# Reading an Antibody Interface with an OmpR Family Regulator

The target is a DNA-binding response regulator of the OmpR family from Mucilaginibacter, possibly a single domain of it.

Target sequence: MKRVLILDNDPGVLDVMQEALSYEGFDVVGVEEANNLDALIADYQPHLLMMDFALNGTDGGKLCQQLKTNAKTSRLPIIIISAYSNKGFVPGSYGCNDFITKPFDLYDLIARIKVLVGQVIEKPMGFGERPDAM

The site spans a helix, neighbouring strands and nearby loops. The binder is an antibody Fv, with heavy (HC) and light (LC) chains each numbered sequentially. Residues without a chain label belong to the target.

Starting design: VH: QVQLVQSGAEVKKPGASVKVSCKASGYTDTYHSFHWVRQAPGQGLEWMGRILVYTNHIKYAPRLQDRVTMTRDTSTSTVYMELSSLRSEDTAVYYCARWDFTLDSPTLYWGQGTTVTVSS VL: DVVMTQSPLSLPVTLGQPASISCKSSQSLLDIYGYNNLNWFQQRPGQSPRRLIYEASNRDSGVPDRFSGSGSGTDFTLKISRVEAEDVGVYYCMQSLETPHTFGQGTRLEIK

All structures and binding outcomes here are computed, and none has been tested by experiment.

## 1. HC T55V

HC T55 rests against V29 on a target strand. What does HC T55V do?

Prediction: Computed binding goes up sharply, and the change is kept. Valine still meets V29, and replacing a hydroxyl with a methyl probably suits that nonpolar neighbour.

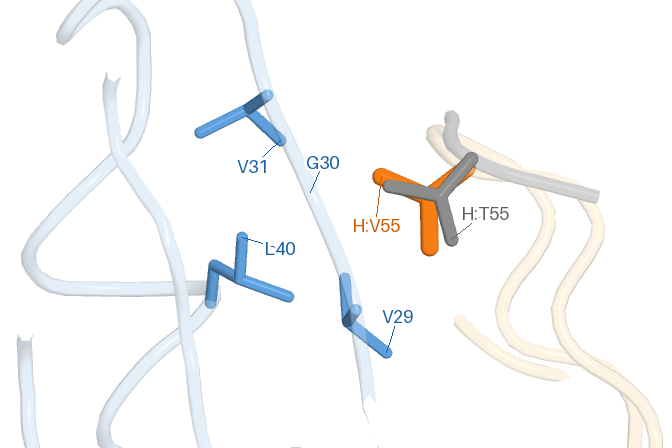
HC T55V near V29, V31 and L40, with the old side chain gray, the new one orange and target residues blue. Only one of the repeated predictions is pictured each time, with dashes for its possible hydrogen bonds; the text counts only contacts that most of the models share.

## 2. HC K59R, HC D104S, LC G34E

HC K59 forms a salt bridge with D27, the HC D104 backbone hydrogen-bonds to K72, and LC G34 grazes R75. Do arginine, serine and glutamate, respectively, help?

Prediction: Computed binding stays level with the best design so far. The D27 bridge survives and LC E34 pairs with R75, but HC S104 loses the K72 bond. Gain and loss may cancel.

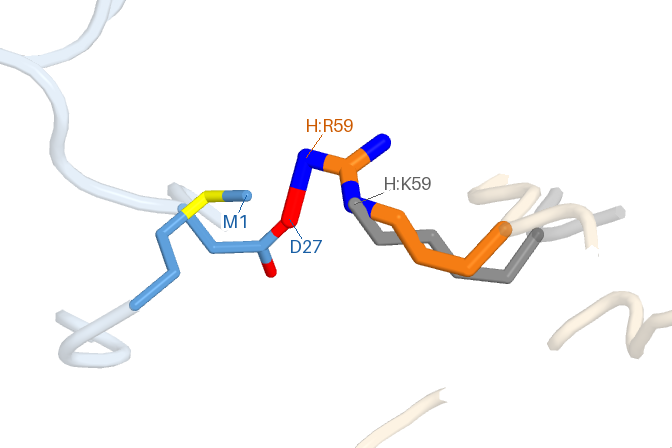
HC K59R beside M1 and D27.

## 3. HC V55Y, HC F101K

HC V55 touches V29, while HC F101 lies across helix residues A39, A42 and D43. How do tyrosine and lysine fare in their places?

Prediction: Computed binding goes down steeply. HC Y55 additionally reaches V31 and L40, but HC Y31 loses L40. HC K101 bonds to the A42 backbone and leaves A39. Poorer nonpolar cover of the helix may be responsible.

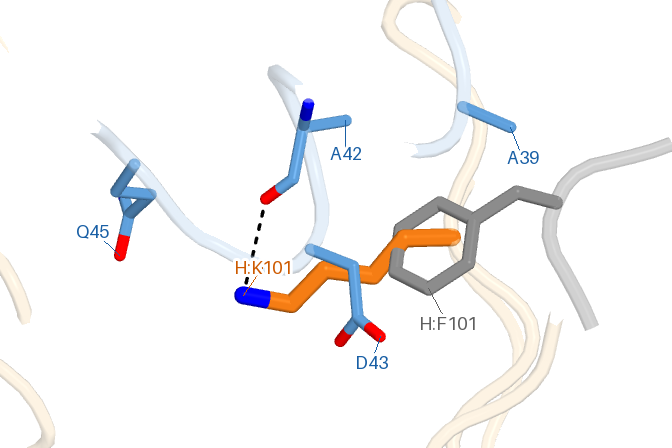
HC F101K with A39, A42, D43 and Q45.

## 4. LC I32W, LC E98F

LC I32 sits against H47 and L76, and LC E98 forms a salt bridge with R3. What if both become large aromatics?

Prediction: Predicted binding is much weaker. This candidate cannot be placed reliably on the target, so crowding and a lost charge pair are only guesses.

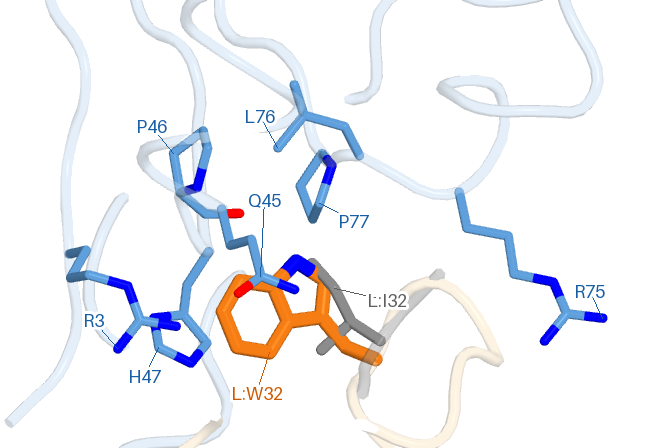
LC I32W, overlaid on the earlier design's pose, near H47, R75 and L76.

## 5. HC Y54E, HC L108V, LC S96T

HC Y54 brushes N36, LC S96 brushes Q45, and HC L108 has no lasting target contact. Can changing these peripheral residues matter?

Prediction: Computed binding goes up, and all three changes carry forward. HC E54 hydrogen-bonds to N36, while the other two gain no contacts. That bond is a plausible cause, though this candidate does not isolate it.

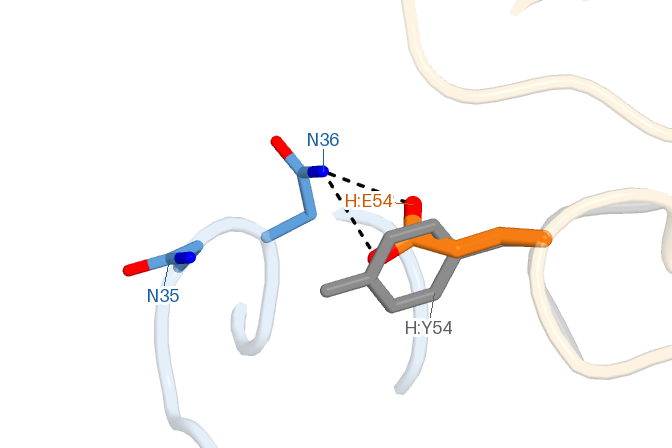
HC Y54E beside N35 and N36.

## 6. LC Y35D

LC Y35 leans on K72. Does aspartate suit that lysine better?

Prediction: Predicted binding is about the same. No steady contact forms, and LC Y33 loses T73. Nearby opposite charges do not guarantee a salt bridge.

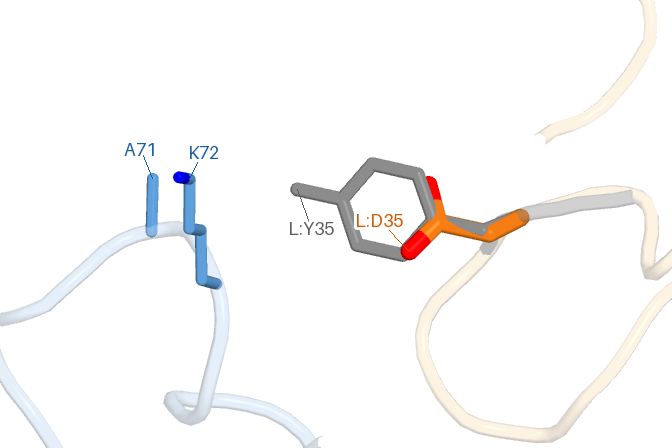
LC Y35D near A71 and K72.

## 7. HC S33N, HC F101H, LC Y33E

HC S33 hydrogen-bonds to D43, and HC F101 covers the helix. LC Y33 nestles among I41, Q45, T73 and L76, bonding to the P46 backbone. What follows from these three polar replacements?

Prediction: Predicted binding is far weaker. HC N33 and HC H101 both bond to D43, but HC Y31 lets go of it. LC E33 leaves I41 and P46 for bonds along S74 to L76. The new hydrogen bonds apparently cannot repay the lost packing.

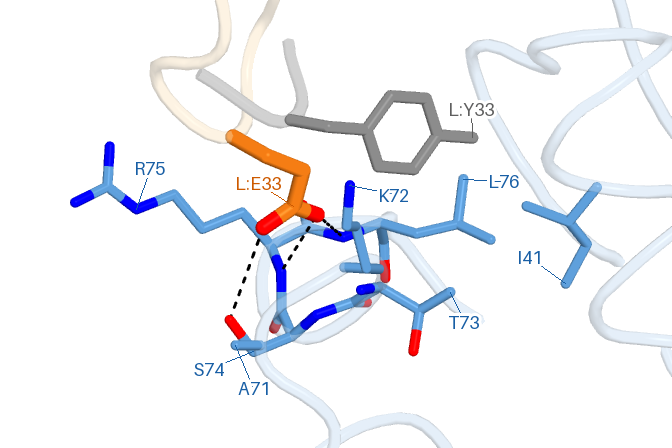
LC Y33E with I41 and the stretch from A71 to L76.

## 8. HC P106S, LC D31N

HC P106 makes no stable target contact, and LC D31 hydrogen-bonds to Q45. What do serine and asparagine bring?

Prediction: Predicted binding is stronger, making this the best design so far. LC N31 keeps the Q45 bond, LC Y35 adds another, and LC E55 forms a salt bridge with K72, though LC Y33 loses T73. Removing a charge or freeing a loop may let these neighbours settle.

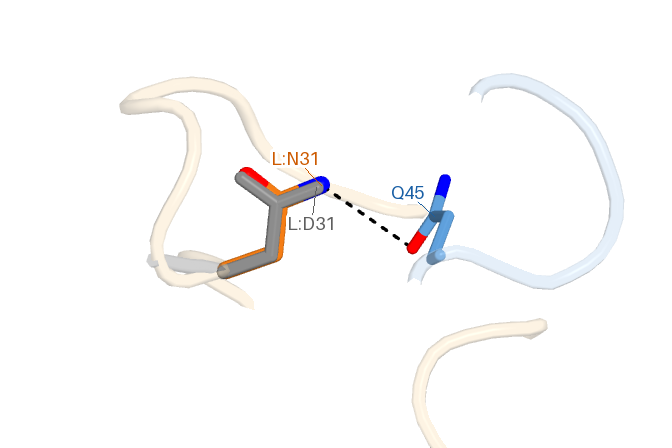
LC D31N beside Q45.

## 9. LC L97D

LC L97 only skims R3. Is an acid useful here?

Prediction: Computed binding holds steady. The LC D97 backbone bonds to R3 while LC E98 loses its bridge there, which looks like an even trade.

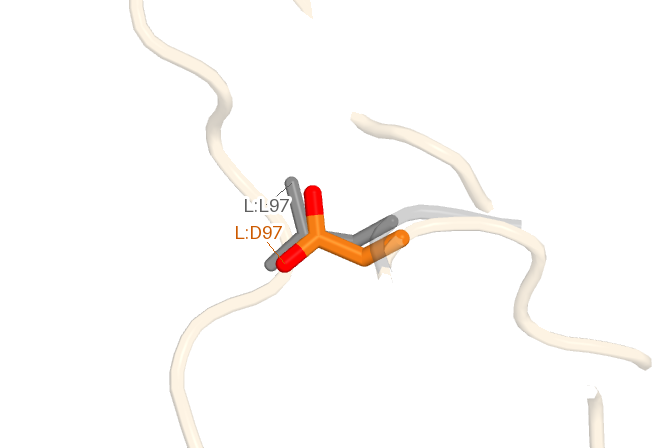
LC L97D, with no target residue close enough to draw.

## 10. HC L103D

HC L103 lies against D38 and K72. What happens when it becomes aspartate?

Prediction: Computed binding hardly moves. HC D103 has no steady partner, and LC N31 loses its Q45 bond. The leucine's contacts seem dispensable.

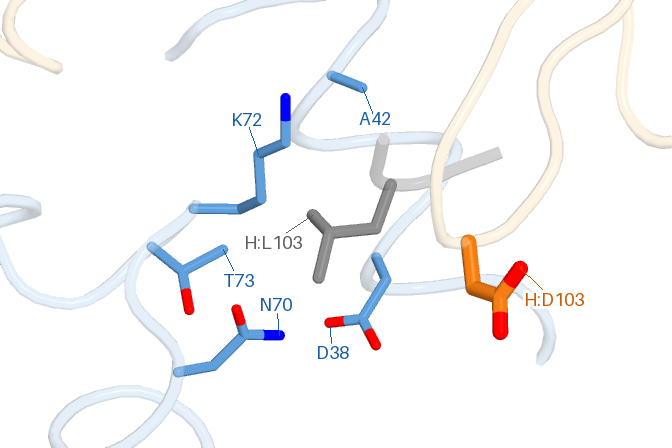
HC L103D near D38, A42 and K72.

## 11. HC S33R, LC T96I, LC E98T

HC S33 bonds to D43, LC T96 has no regular contact, and LC E98 pairs with R3. How do arginine, isoleucine and threonine compare?

Prediction: Computed binding goes down a long way. HC R33 gains a salt bridge with D43, but the R3 bridge disappears, as do the contacts of HC F101 with A39, and the bonds from HC E54 to N36 and LC N31 to Q45. The long arginine may push its neighbours out of position.

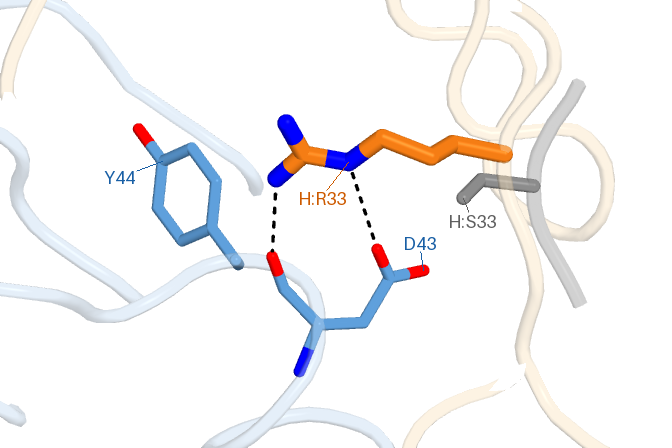
HC S33R beside D43 and Y44.

## 12. HC L52M, HC F101Y, LC Y35R

HC L52 touches Y44, HC F101 covers the helix, and LC Y35 bonds to Q45. Do methionine, tyrosine and arginine shift the balance?

Prediction: Predicted binding is essentially unchanged. HC M52 also reaches D43, and HC Y101 keeps the helix contacts while bonding to D43. LC R35 turns to the K72 backbone and the LC E55 bridge goes, perhaps offsetting those gains.

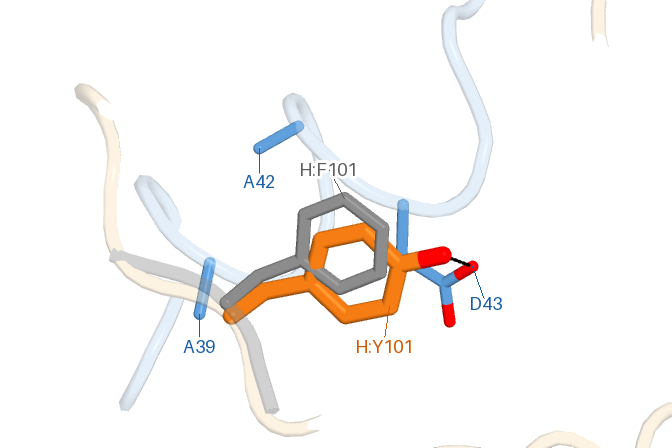
HC F101Y with A39, A42 and D43.

## 13. HC E54Q, LC E98H

HC E54 bonds to N36, and LC E98 pairs with R3. What if both negative charges go?

Prediction: Computed binding stays about level. HC Q54 bonds to N36 and the N35 backbone. LC H98 leaves R3, which finds the LC L97 backbone instead. Neither charge appears essential.

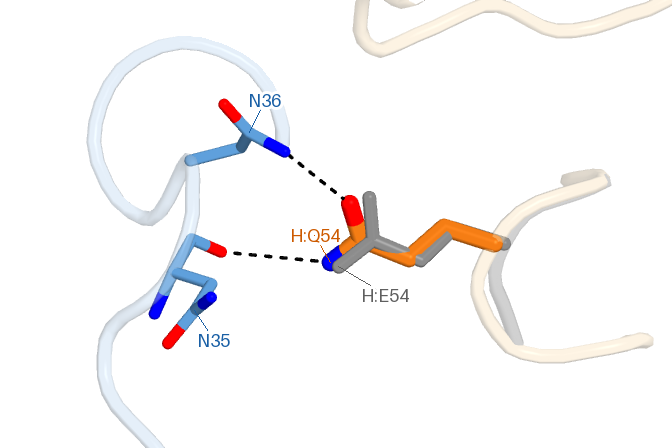
HC E54Q beside N35 and N36.

## 14. HC F101W, LC Y33F

HC F101 covers the helix, while LC Y33 meets I41, Q45 and L76 and bonds to P46. Does the kind of ring matter?

Prediction: Predicted binding is similar. Both rings retain their packing partners, with HC W101 adding a D43 bond and LC F33 giving up the P46 bond. At LC position 33, the ring probably matters more than the hydroxyl.

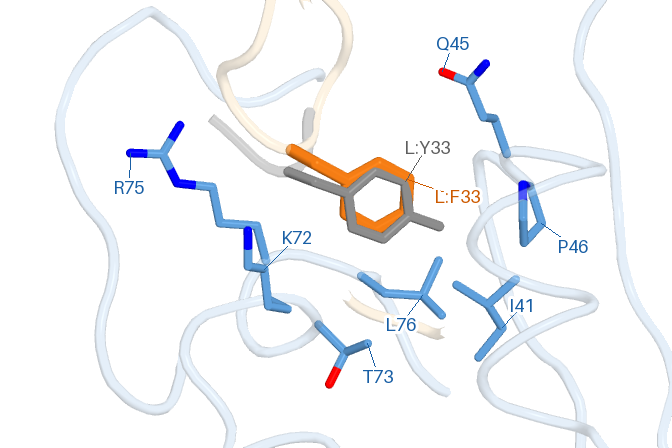
LC Y33F among I41, Q45, P46 and L76.

## 15. HC Y31F, HC S33K

HC Y31 lies along N36, A39, L40 and D43, and both it and HC S33 hydrogen-bond to D43. What do phenylalanine and lysine make of this acidic spot?

Prediction: Computed binding goes down heavily. HC F31 loses D43, and HC K33 bonds only to its backbone. Neighbours lose the same N36, A39 and Q45 contacts as in candidate 11, again suggesting too much bulk at HC position 33, although the missing hydroxyl may contribute.

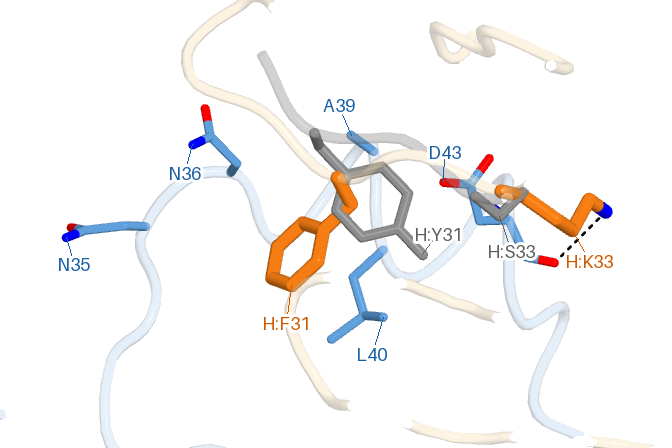
HC Y31F and HC S33K with N36, A39, L40 and D43.

## 16. HC L52F, HC V55Y, LC N31Q

HC L52 touches Y44, HC V55 touches V29, and LC N31 bonds to Q45. What if each grows?

Prediction: Predicted binding is weaker. HC F52 spreads onto V29, L40 and D43, and HC Y55 moves from V29 to V31, L40 and N35. HC H57 loses its D27 bond, and LC Q31 scarcely meets Q45. The extra bulk may disturb well-placed bonds.

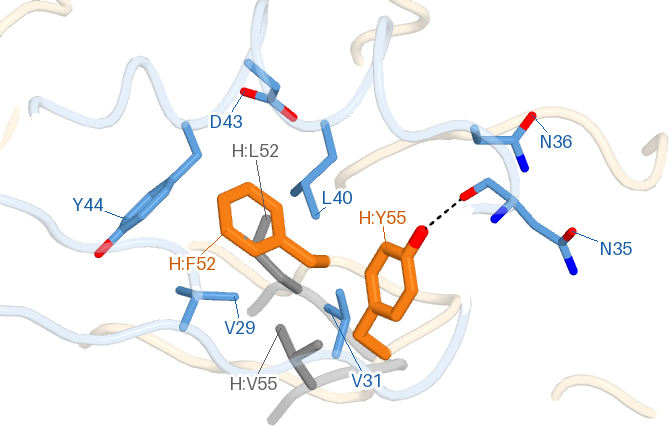
HC L52F and HC V55Y near V29, V31, L40 and Y44.

## 17. LC G34Y

LC G34 makes glancing contact with R75. What does a tyrosine add?

Prediction: Computed binding is much the same. The ring rests against R75, but, as with glutamate earlier, contact here seems to add little.

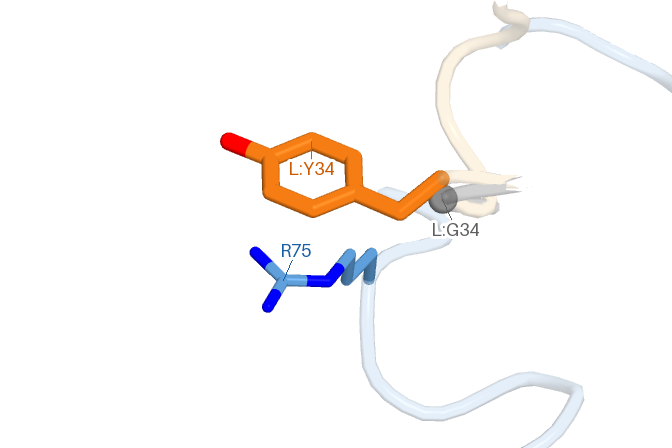
LC G34Y beside R75.

## What this target wants

The best design overall is candidate 8, carrying HC Y54E, T55V, P106S and L108V with LC D31N and S96T. Its predicted binding is far stronger than that of the start, and its modelled interface is confident.

Final design: VH: QVQLVQSGAEVKKPGASVKVSCKASGYTDTYHSFHWVRQAPGQGLEWMGRILVEVNHIKYAPRLQDRVTMTRDTSTSTVYMELSSLRSEDTAVYYCARWDFTLDSSTVYWGQGTTVTVSS VL: DVVMTQSPLSLPVTLGQPASISCKSSQSLLNIYGYNNLNWFQQRPGQSPRRLIYEASNRDSGVPDRFSGSGSGTDFTLKISRVEAEDVGVYYCMQTLETPHTFGQGTRLEIK

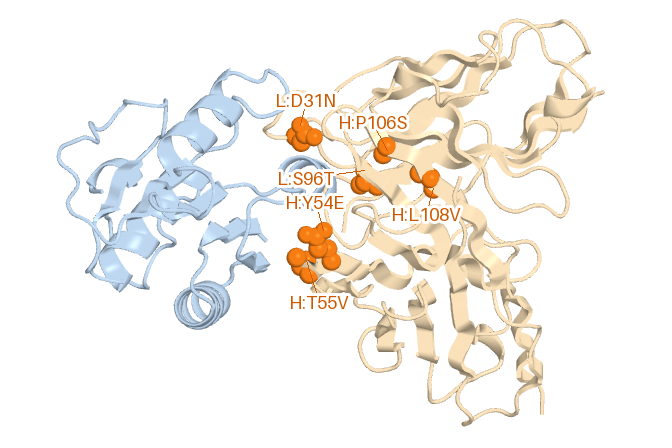
The final complex, with the target pale blue, the binder pale orange and side chains that differ from the start as orange spheres.

The predictions favor a compact nonpolar residue at HC position 55 against V29, the only gain traced to a single change. Along the helix, they favor rings at HC positions 31 and 101, with the small HC S33 bonding to D43. Another ring belongs at LC position 33, between I41 and L76.

Around this core, the favored design places polar partners: HC E54 at N36, HC H57 and HC K59 at D27, LC N31, Y35 and N37 at the target's Q45, and LC E55 at K72. The bridge from LC E98 to R3 appears replaceable.

The warnings come from combined changes, so they are less certain. The predictions disfavor long basic residues at HC position 33, tyrosine at HC position 55, charged replacements for HC F101 or LC Y33, and large aromatics at LC positions 32 and 98 together.